# Nanobody mutants against a Sphingobium DUF1330 domain-containing protein

Target, a DUF1330 domain-containing protein from unclassified Sphingobium: MTIYIVSAMDKHDERLYAEYEADAHATFAGHDDIEILAISDHVRAIEGEPPGQRMVLIRAADEAAFDRWYHSPAYQAAKAKRLAASHARFTVMLD

Starting nanobody (the binder), numbered sequentially along the chain: EVQLVESGGGVVQPGGSLRLSCVASRIIVSERIMAWYRQTPGNQRDWLATIYRDGRLIYADSVKGRFTVSRDNAKNTVYLQMNSLRPEDTALYYCRDFFTSYWGQGTLVTVSS

All structures and binding effects described here were predicted computationally, and none was measured in the laboratory.

## 1. Phe98Met/Phe99Met/Thr100Ser

These three CDR3 changes greatly improved the modelled interface over the starting design, and the mutant became the reference for subsequent comparisons. Met98 retained the packing of Phe98 against target Phe28 and Ile36 and added a backbone-to-backbone hydrogen bond with Ile36, which lies in a strand. Met99 still rested on target Leu37 but lost the backbone hydrogen bond from Phe99 to target Arg59. Position 100 remained peripheral, grazing target Glu35 instead of Arg59.

Elsewhere, binder Arg96 gained a hydrogen bond to the target Phe28 backbone and binder Trp103 gained one to target Asp32, while binder Ile33 lost its packing on target Ala38. Flexible methionines may have let CDR3 settle closer to the strand, although no single change could be credited.

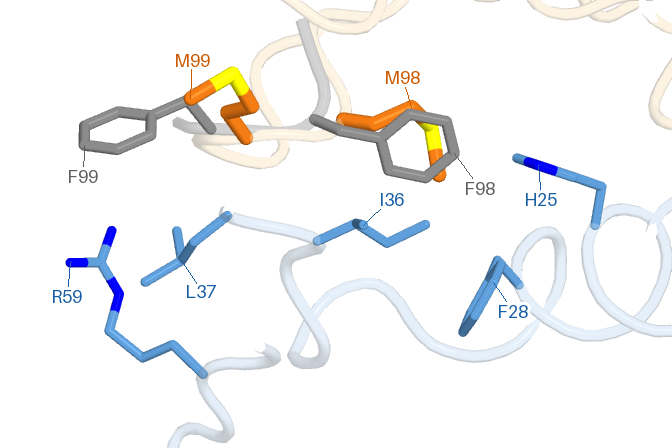
Phe98Met and Phe99Met (old side chains gray, new ones orange) with target His25, Phe28, Ile36, Leu37 and Arg59 (blue). Throughout, dashed lines are the polar contacts of just the one model drawn; the description keeps to bonds found in a majority of the models.

## 2. Ser101Gly

The modelled interaction became weaker with Ser101Gly, and the reference was kept. Ser101, in CDR3, had hydrogen-bonded to the backbone of target Asp32 and Ile34, where a loop enters the strand. Glycine made only glancing contact with target Asp32 and Glu35. Removing the hydroxyl probably cost a polar anchor, and glycine may also have loosened the loop.

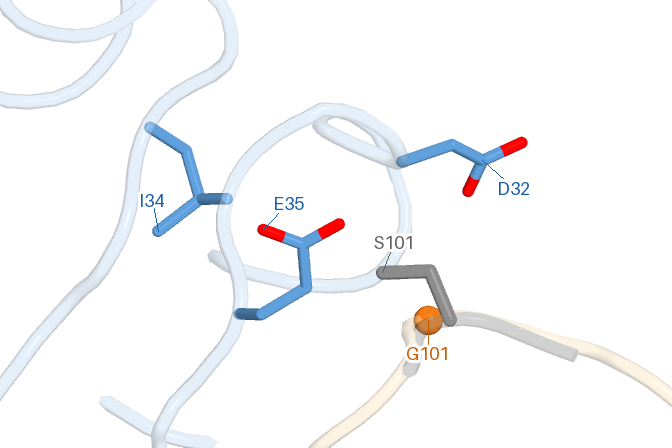
Ser101Gly with target Asp32, Ile34 and Glu35.

## 3. Tyr52Leu/Ser100Tyr/Ser101Lys

This mutant caused a large deterioration of the modelled interface and was discarded. In CDR2, Tyr52 had hydrogen-bonded to Glu21 and His25 of the target helix and packed on target His25 and Ile39. Leucine, which has no hydroxyl, merely brushed Ile39. Tyr100 found no stable partner, and Lys101 lay against target Glu35 without the serine's hydrogen bonds. Binder Arg96 also lost its bond to the target Phe28 backbone. A new salt bridge between binder Arg56 and target Asp41 evidently did not offset these losses in two loops.

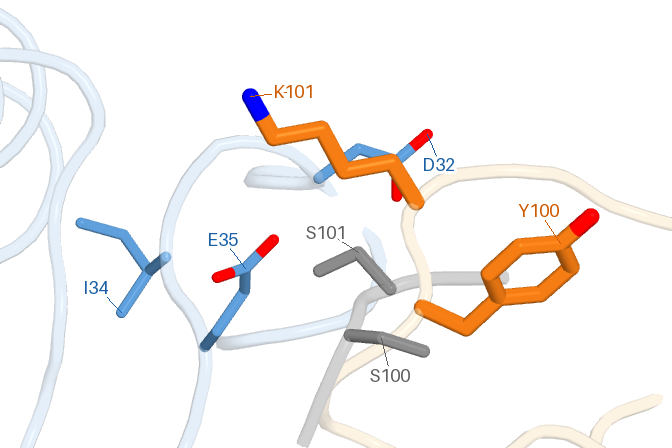
Ser101Lys and Ser100Tyr with target Asp32, Ile34 and Glu35.

## 4. Met98Val/Met99Lys/Ser101Tyr

The modelled interaction was far weaker with these changes, and none was retained. The mutant could not be placed reliably on the target, so its new contacts were unknown. In the reference, the two methionines covered target Phe28, Ile36 and Leu37. Valine may have been too short for this hydrophobic patch, lysine brought a charge to it, and tyrosine added bulk where Ser101 had bonded to the target backbone. Any of these could have contributed.

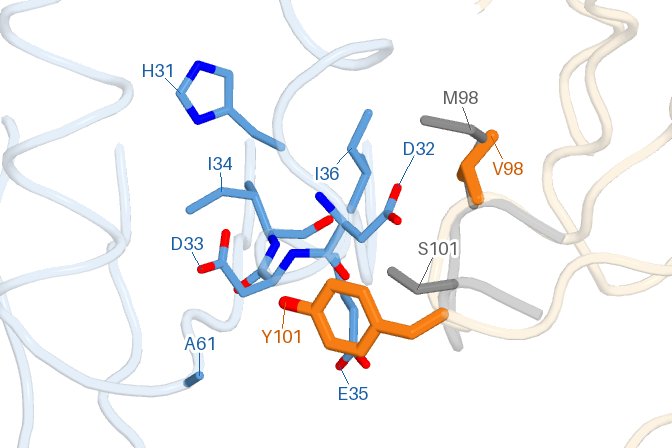
Ser101Tyr and Met98Val, laid onto the reference pose, with target residues His31 to Ile36 and Ala61.

## 5. Tyr52Ala/Arg96Lys/Ser101Ala

Here the modelled interface deteriorated sharply, leaving the reference in place. No dependable binding geometry emerged. The alanines removed the groups with which Tyr52 and Ser101 had hydrogen-bonded to the target. In CDR3, Arg96 had formed a salt bridge with target Asp32 and a hydrogen bond to the target Phe28 backbone. Lysine preserved the charge but offered less reach and fewer hydrogen-bond donors. The three effects could not be separated.

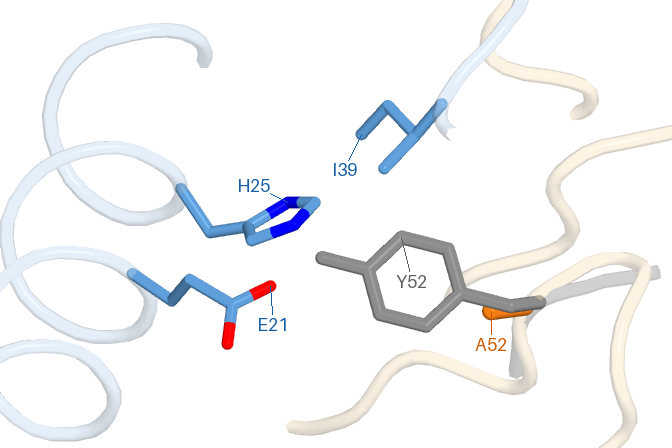
Tyr52Ala, laid onto the reference pose, with target Glu21, His25 and Ile39.

## 6. Tyr59Phe/Arg96Ser/Ser100Thr

A much weaker modelled interaction followed from this combination, which was dropped. Phe59 in CDR2 and Thr100 in CDR3 grazed target Ala22 and Glu35, respectively, as their predecessors had. Ser96, however, made no lasting contact, forfeiting the arginine's links to target Asp32 and Phe28. Binder Trp103 lost its hydrogen bond to Asp32 as well, although binder Met98 gained packing on target His25. The contacts pointed to position 96 as the likeliest cause, but this mutant did not isolate it.

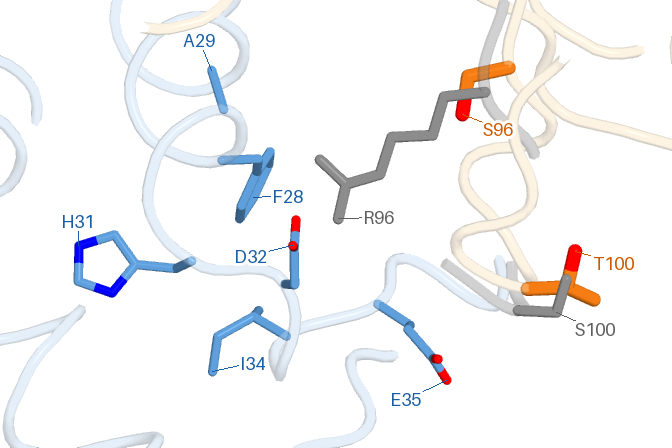
Arg96Ser and Ser100Thr with target Phe28, Ala29, His31, Asp32, Ile34 and Glu35.

## 7. Ile33Val/Ile58His/Met98Tyr

These changes left the modelled interface far poorer and were not carried forward. The binder's position on the target became uncertain. In the reference, Ile33 in CDR1 packed on target Ile36, Ile58 in CDR2 on target Glu21 and Ala22, and Met98 on target Phe28 and Ile36. Shortening the first and making the other two more polar may have disturbed this packing. An aromatic ring at position 98 was unlikely to be the whole explanation, since the starting design had accommodated phenylalanine there.

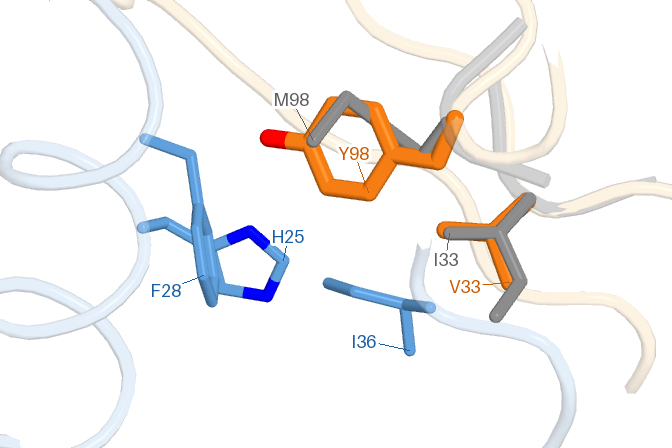
Met98Tyr and Ile33Val, laid onto the reference pose, with target His25, Phe28 and Ile36.

## 8. Arg56Tyr

Arg56Tyr alone weakened the modelled interaction severely and was rejected. Arg56, in CDR2, had formed a salt bridge with target Glu21, despite lying near the like-charged target Arg54. Neutral tyrosine could not supply that bridge, and the mutant yielded no trustworthy pose. The result suggested that pairing with Glu21 mattered more than relieving repulsion from Arg54, though the rigid ring may also have fitted poorly.

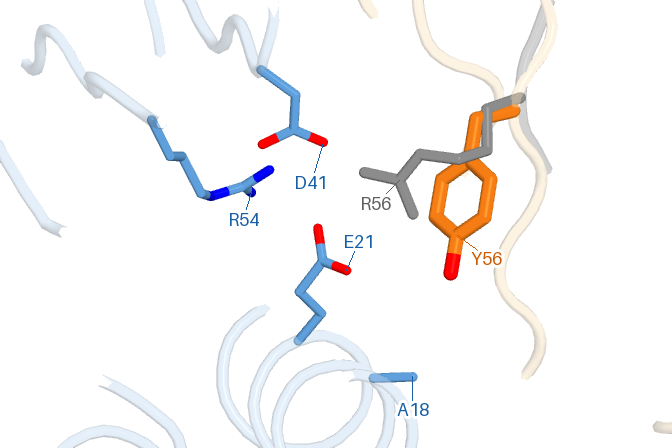
Arg56Tyr with target Ala18, Glu21, Asp41 and Arg54.

## 9. Ile33His/Tyr52Asp/Ile58His

The modelled interface deteriorated greatly in this mutant, so the reference stood. No well-defined complex was obtained. Histidines replaced the isoleucines that had packed on target Ile36 and on the target helix. Aspartate removed the Tyr52 ring from target His25 and Ile39 and would have placed a negative charge near target Glu21. Lost packing and charge repulsion were both plausible causes.

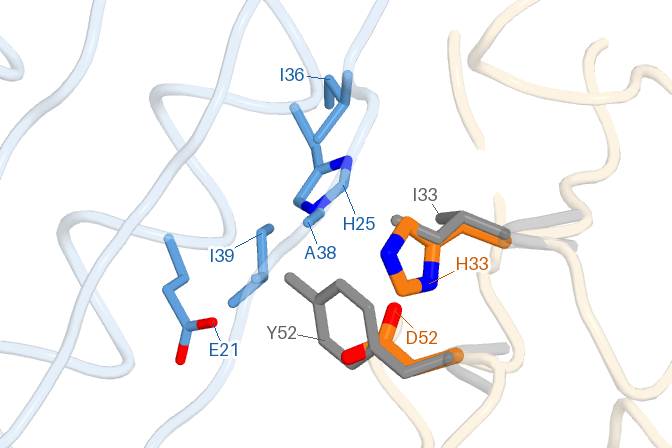
Tyr52Asp and Ile33His, laid onto the reference pose, with target Glu21, His25, Ile36, Ala38 and Ile39.

## 10. Ser101Gln

With Ser101Gln the modelled interaction got weaker, and serine was retained. Glutamine only skimmed target Asp32, Asp33 and Glu35, and did not reproduce the hydrogen bonds to the backbone of target Asp32 and Ile34. Taken with the glycine mutant, this suggested that the site favored a short polar side chain, with glutamine holding its amide too far out.

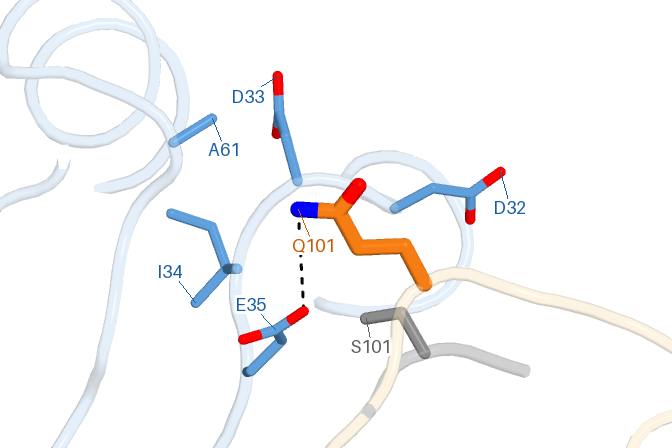
Ser101Gln with target Asp32, Asp33, Ile34, Glu35 and Ala61.

## 11. Ile33Val/Ile58Thr/Ser101Asn

Although chemically modest, these changes produced a steep deterioration of the modelled interface and were set aside. The mutant had no reliable docking arrangement. Valine and threonine trimmed the side chains that had packed on target Ile36 and on target Glu21 and Ala22, respectively, while asparagine replaced the Ser101 hydroxyl with a larger amide. Small losses of fit may have accumulated across all three CDRs.

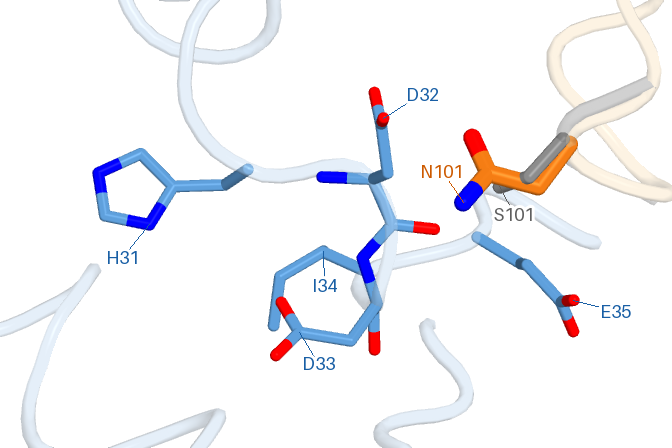
Ser101Asn, laid onto the reference pose, with target His31, Asp32, Asp33, Ile34 and Glu35.

## 12. Met99Leu

The single change Met99Leu made the modelled interaction far weaker and was not adopted. Met99 had packed on target Leu37, whereas the leucine mutant could not be positioned with confidence. Both side chains are hydrophobic, and the starting phenylalanine had also packed there, so the contacts did not explain the size of the loss. A sensitivity to side-chain shape was one possibility.

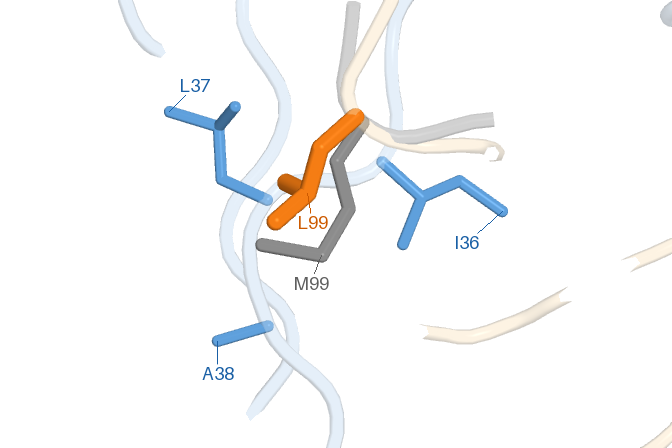
Met99Leu with target Ile36, Leu37 and Ala38.

## 13. Tyr52Gln/Ile58Val/Ser101Leu

A major deterioration of the modelled interface ruled out this mutant. Its orientation on the target was unresolved. Glutamine could in principle hydrogen-bond, but lacked the ring with which Tyr52 had covered target His25 and Ile39. Valine offered less surface than Ile58 to target Glu21 and Ala22, and the leucine side chain could not replace the hydrogen bonds of Ser101. The share of each change remained unknown.

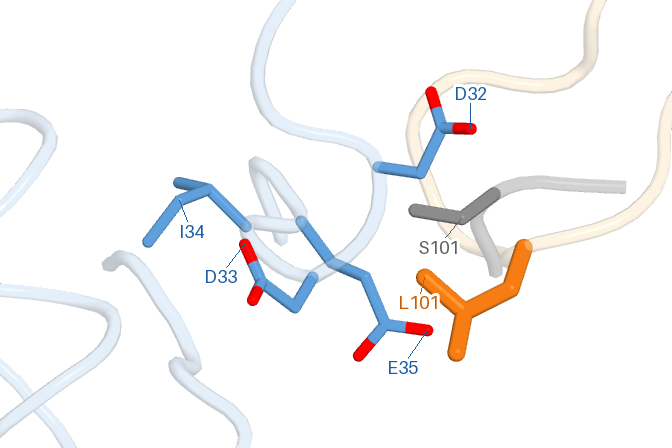
Ser101Leu with target Asp32, Asp33, Ile34 and Glu35.

## 14. Arg56Lys

The modelled interaction grew stronger with Arg56Lys, and this mutant became the reference. Like arginine, lysine formed a salt bridge with target Glu21 and remained close to target Arg54. The one added contact was packing of binder Tyr52 on Glu21. In contrast to tyrosine at position 56, lysine preserved the positive charge, and its slimmer tip may have allowed CDR2 to sit more snugly against the helix.

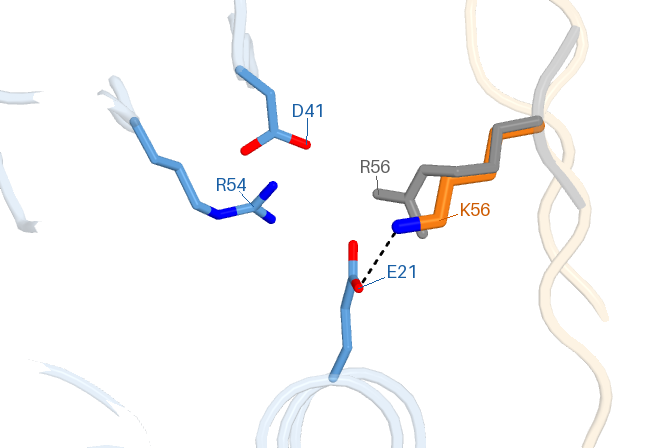
Arg56Lys with target Glu21, Asp41 and Arg54.

## 15. Arg96Gln

Under Arg96Gln the modelled interface deteriorated drastically, and arginine was kept. In the new reference, Arg96 hydrogen-bonded to the backbone of target Phe28, His31 and Ile34, whereas glutamine held no persistent contact. Binder Tyr52 lost its packing on target Glu21 and binder Trp103 its packing on target Asp32, with only a gain between binder Met98 and target His25 in return. This isolated change indicated that the long, charged arginine, able to reach several backbone carbonyls, was an important anchor.

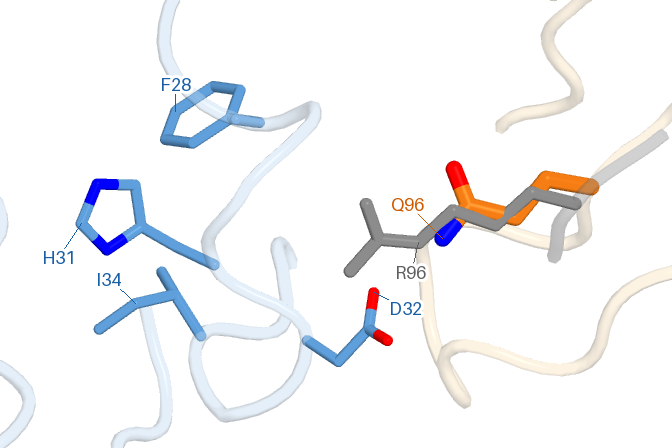
Arg96Gln with target Phe28, His31, Asp32 and Ile34.

## 16. Ile33Lys/Tyr59Phe/Ser101Ala

This combination gave a far weaker modelled interaction and was abandoned. No credible pose was found. Lysine put a charge where binder Ile33 had packed against the hydrophobic target Ile36. Alanine removed the hydroxyl of Ser101, which in this reference hydrogen-bonded to target Glu35. Binder Tyr59 had scarcely reached target Ala22, so the other two changes seemed the more probable causes.

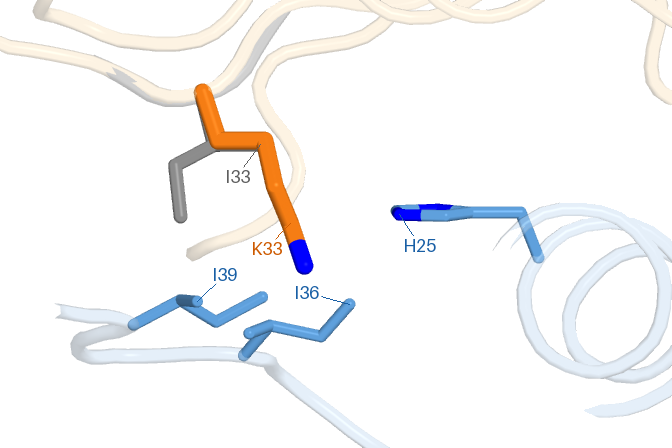
Ile33Lys, laid onto the reference pose, with target His25, Ile36 and Ile39.

## 17. Tyr59Glu

Tyr59Glu improved the modelled interface and was taken into the reference. Glutamate, like tyrosine, made only marginal contact with target Ala22. Nearby, binder Ile58 gained packing on target His25, while binder Thr50 lost its hydrogen bond to that residue. A small adjustment of CDR2 may have been involved, but the contacts gave no clear explanation for the gain.

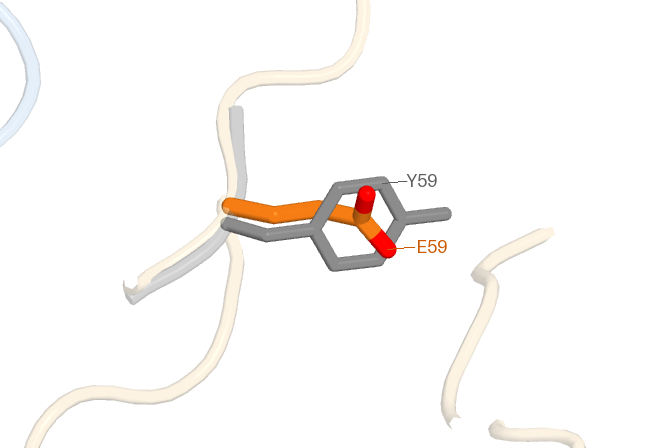
Tyr59Glu, with no target residue close enough to be drawn.

## Final design

The best design carried Arg56Lys/Tyr59Glu/Phe98Met/Phe99Met/Thr100Ser. Its interface was predicted with confidence, and its modelled interaction was far stronger than that of the starting nanobody.

Final sequence: EVQLVESGGGVVQPGGSLRLSCVASRIIVSERIMAWYRQTPGNQRDWLATIYRDGKLIEADSVKGRFTVSRDNAKNTVYLQMNSLRPEDTALYYCRDMMSSYWGQGTLVTVSS

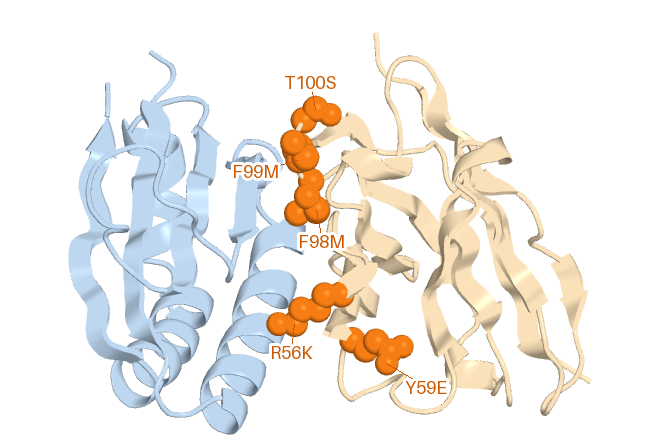
The final complex, with the target pale blue, the binder pale orange and the side chains that differ from the start shown as orange spheres.

## What the predictions favored

Along the target helix, the predictions favored a positive charge at binder position 56 to pair with Glu21, lysine doing better than arginine. Binder Tyr52 supplied both a ring and hydrogen bonds to target Glu21 and His25, though it was only ever replaced alongside other changes. Binder Trp47, Thr50 and Ile58 added packing around target Ala22, His25 and Ala26, and binder Tyr37 covered target Ala29. Glutamate was preferred to tyrosine at the peripheral binder position 59.

Over target Phe28, Ile36 and Leu37, the favored binder side chains were hydrophobic: Ile33, Met98 and Met99, with Met98 also pairing with the strand backbone. At the target loop between helix and strand, the predictions favored arginine at binder position 96 and the small hydroxyl of Ser101 for bonding to the backbone, with framework Trp103 against target Asp32.

The clearest changes to avoid, each tested alone, were Arg56Tyr, Arg96Gln and Met99Leu, followed by glycine or glutamine at position 101. Every mutant that replaced binder Ile33, Tyr52 or Ile58 also fared far worse in the predictions, which argued for preserving these residues without establishing the importance of each.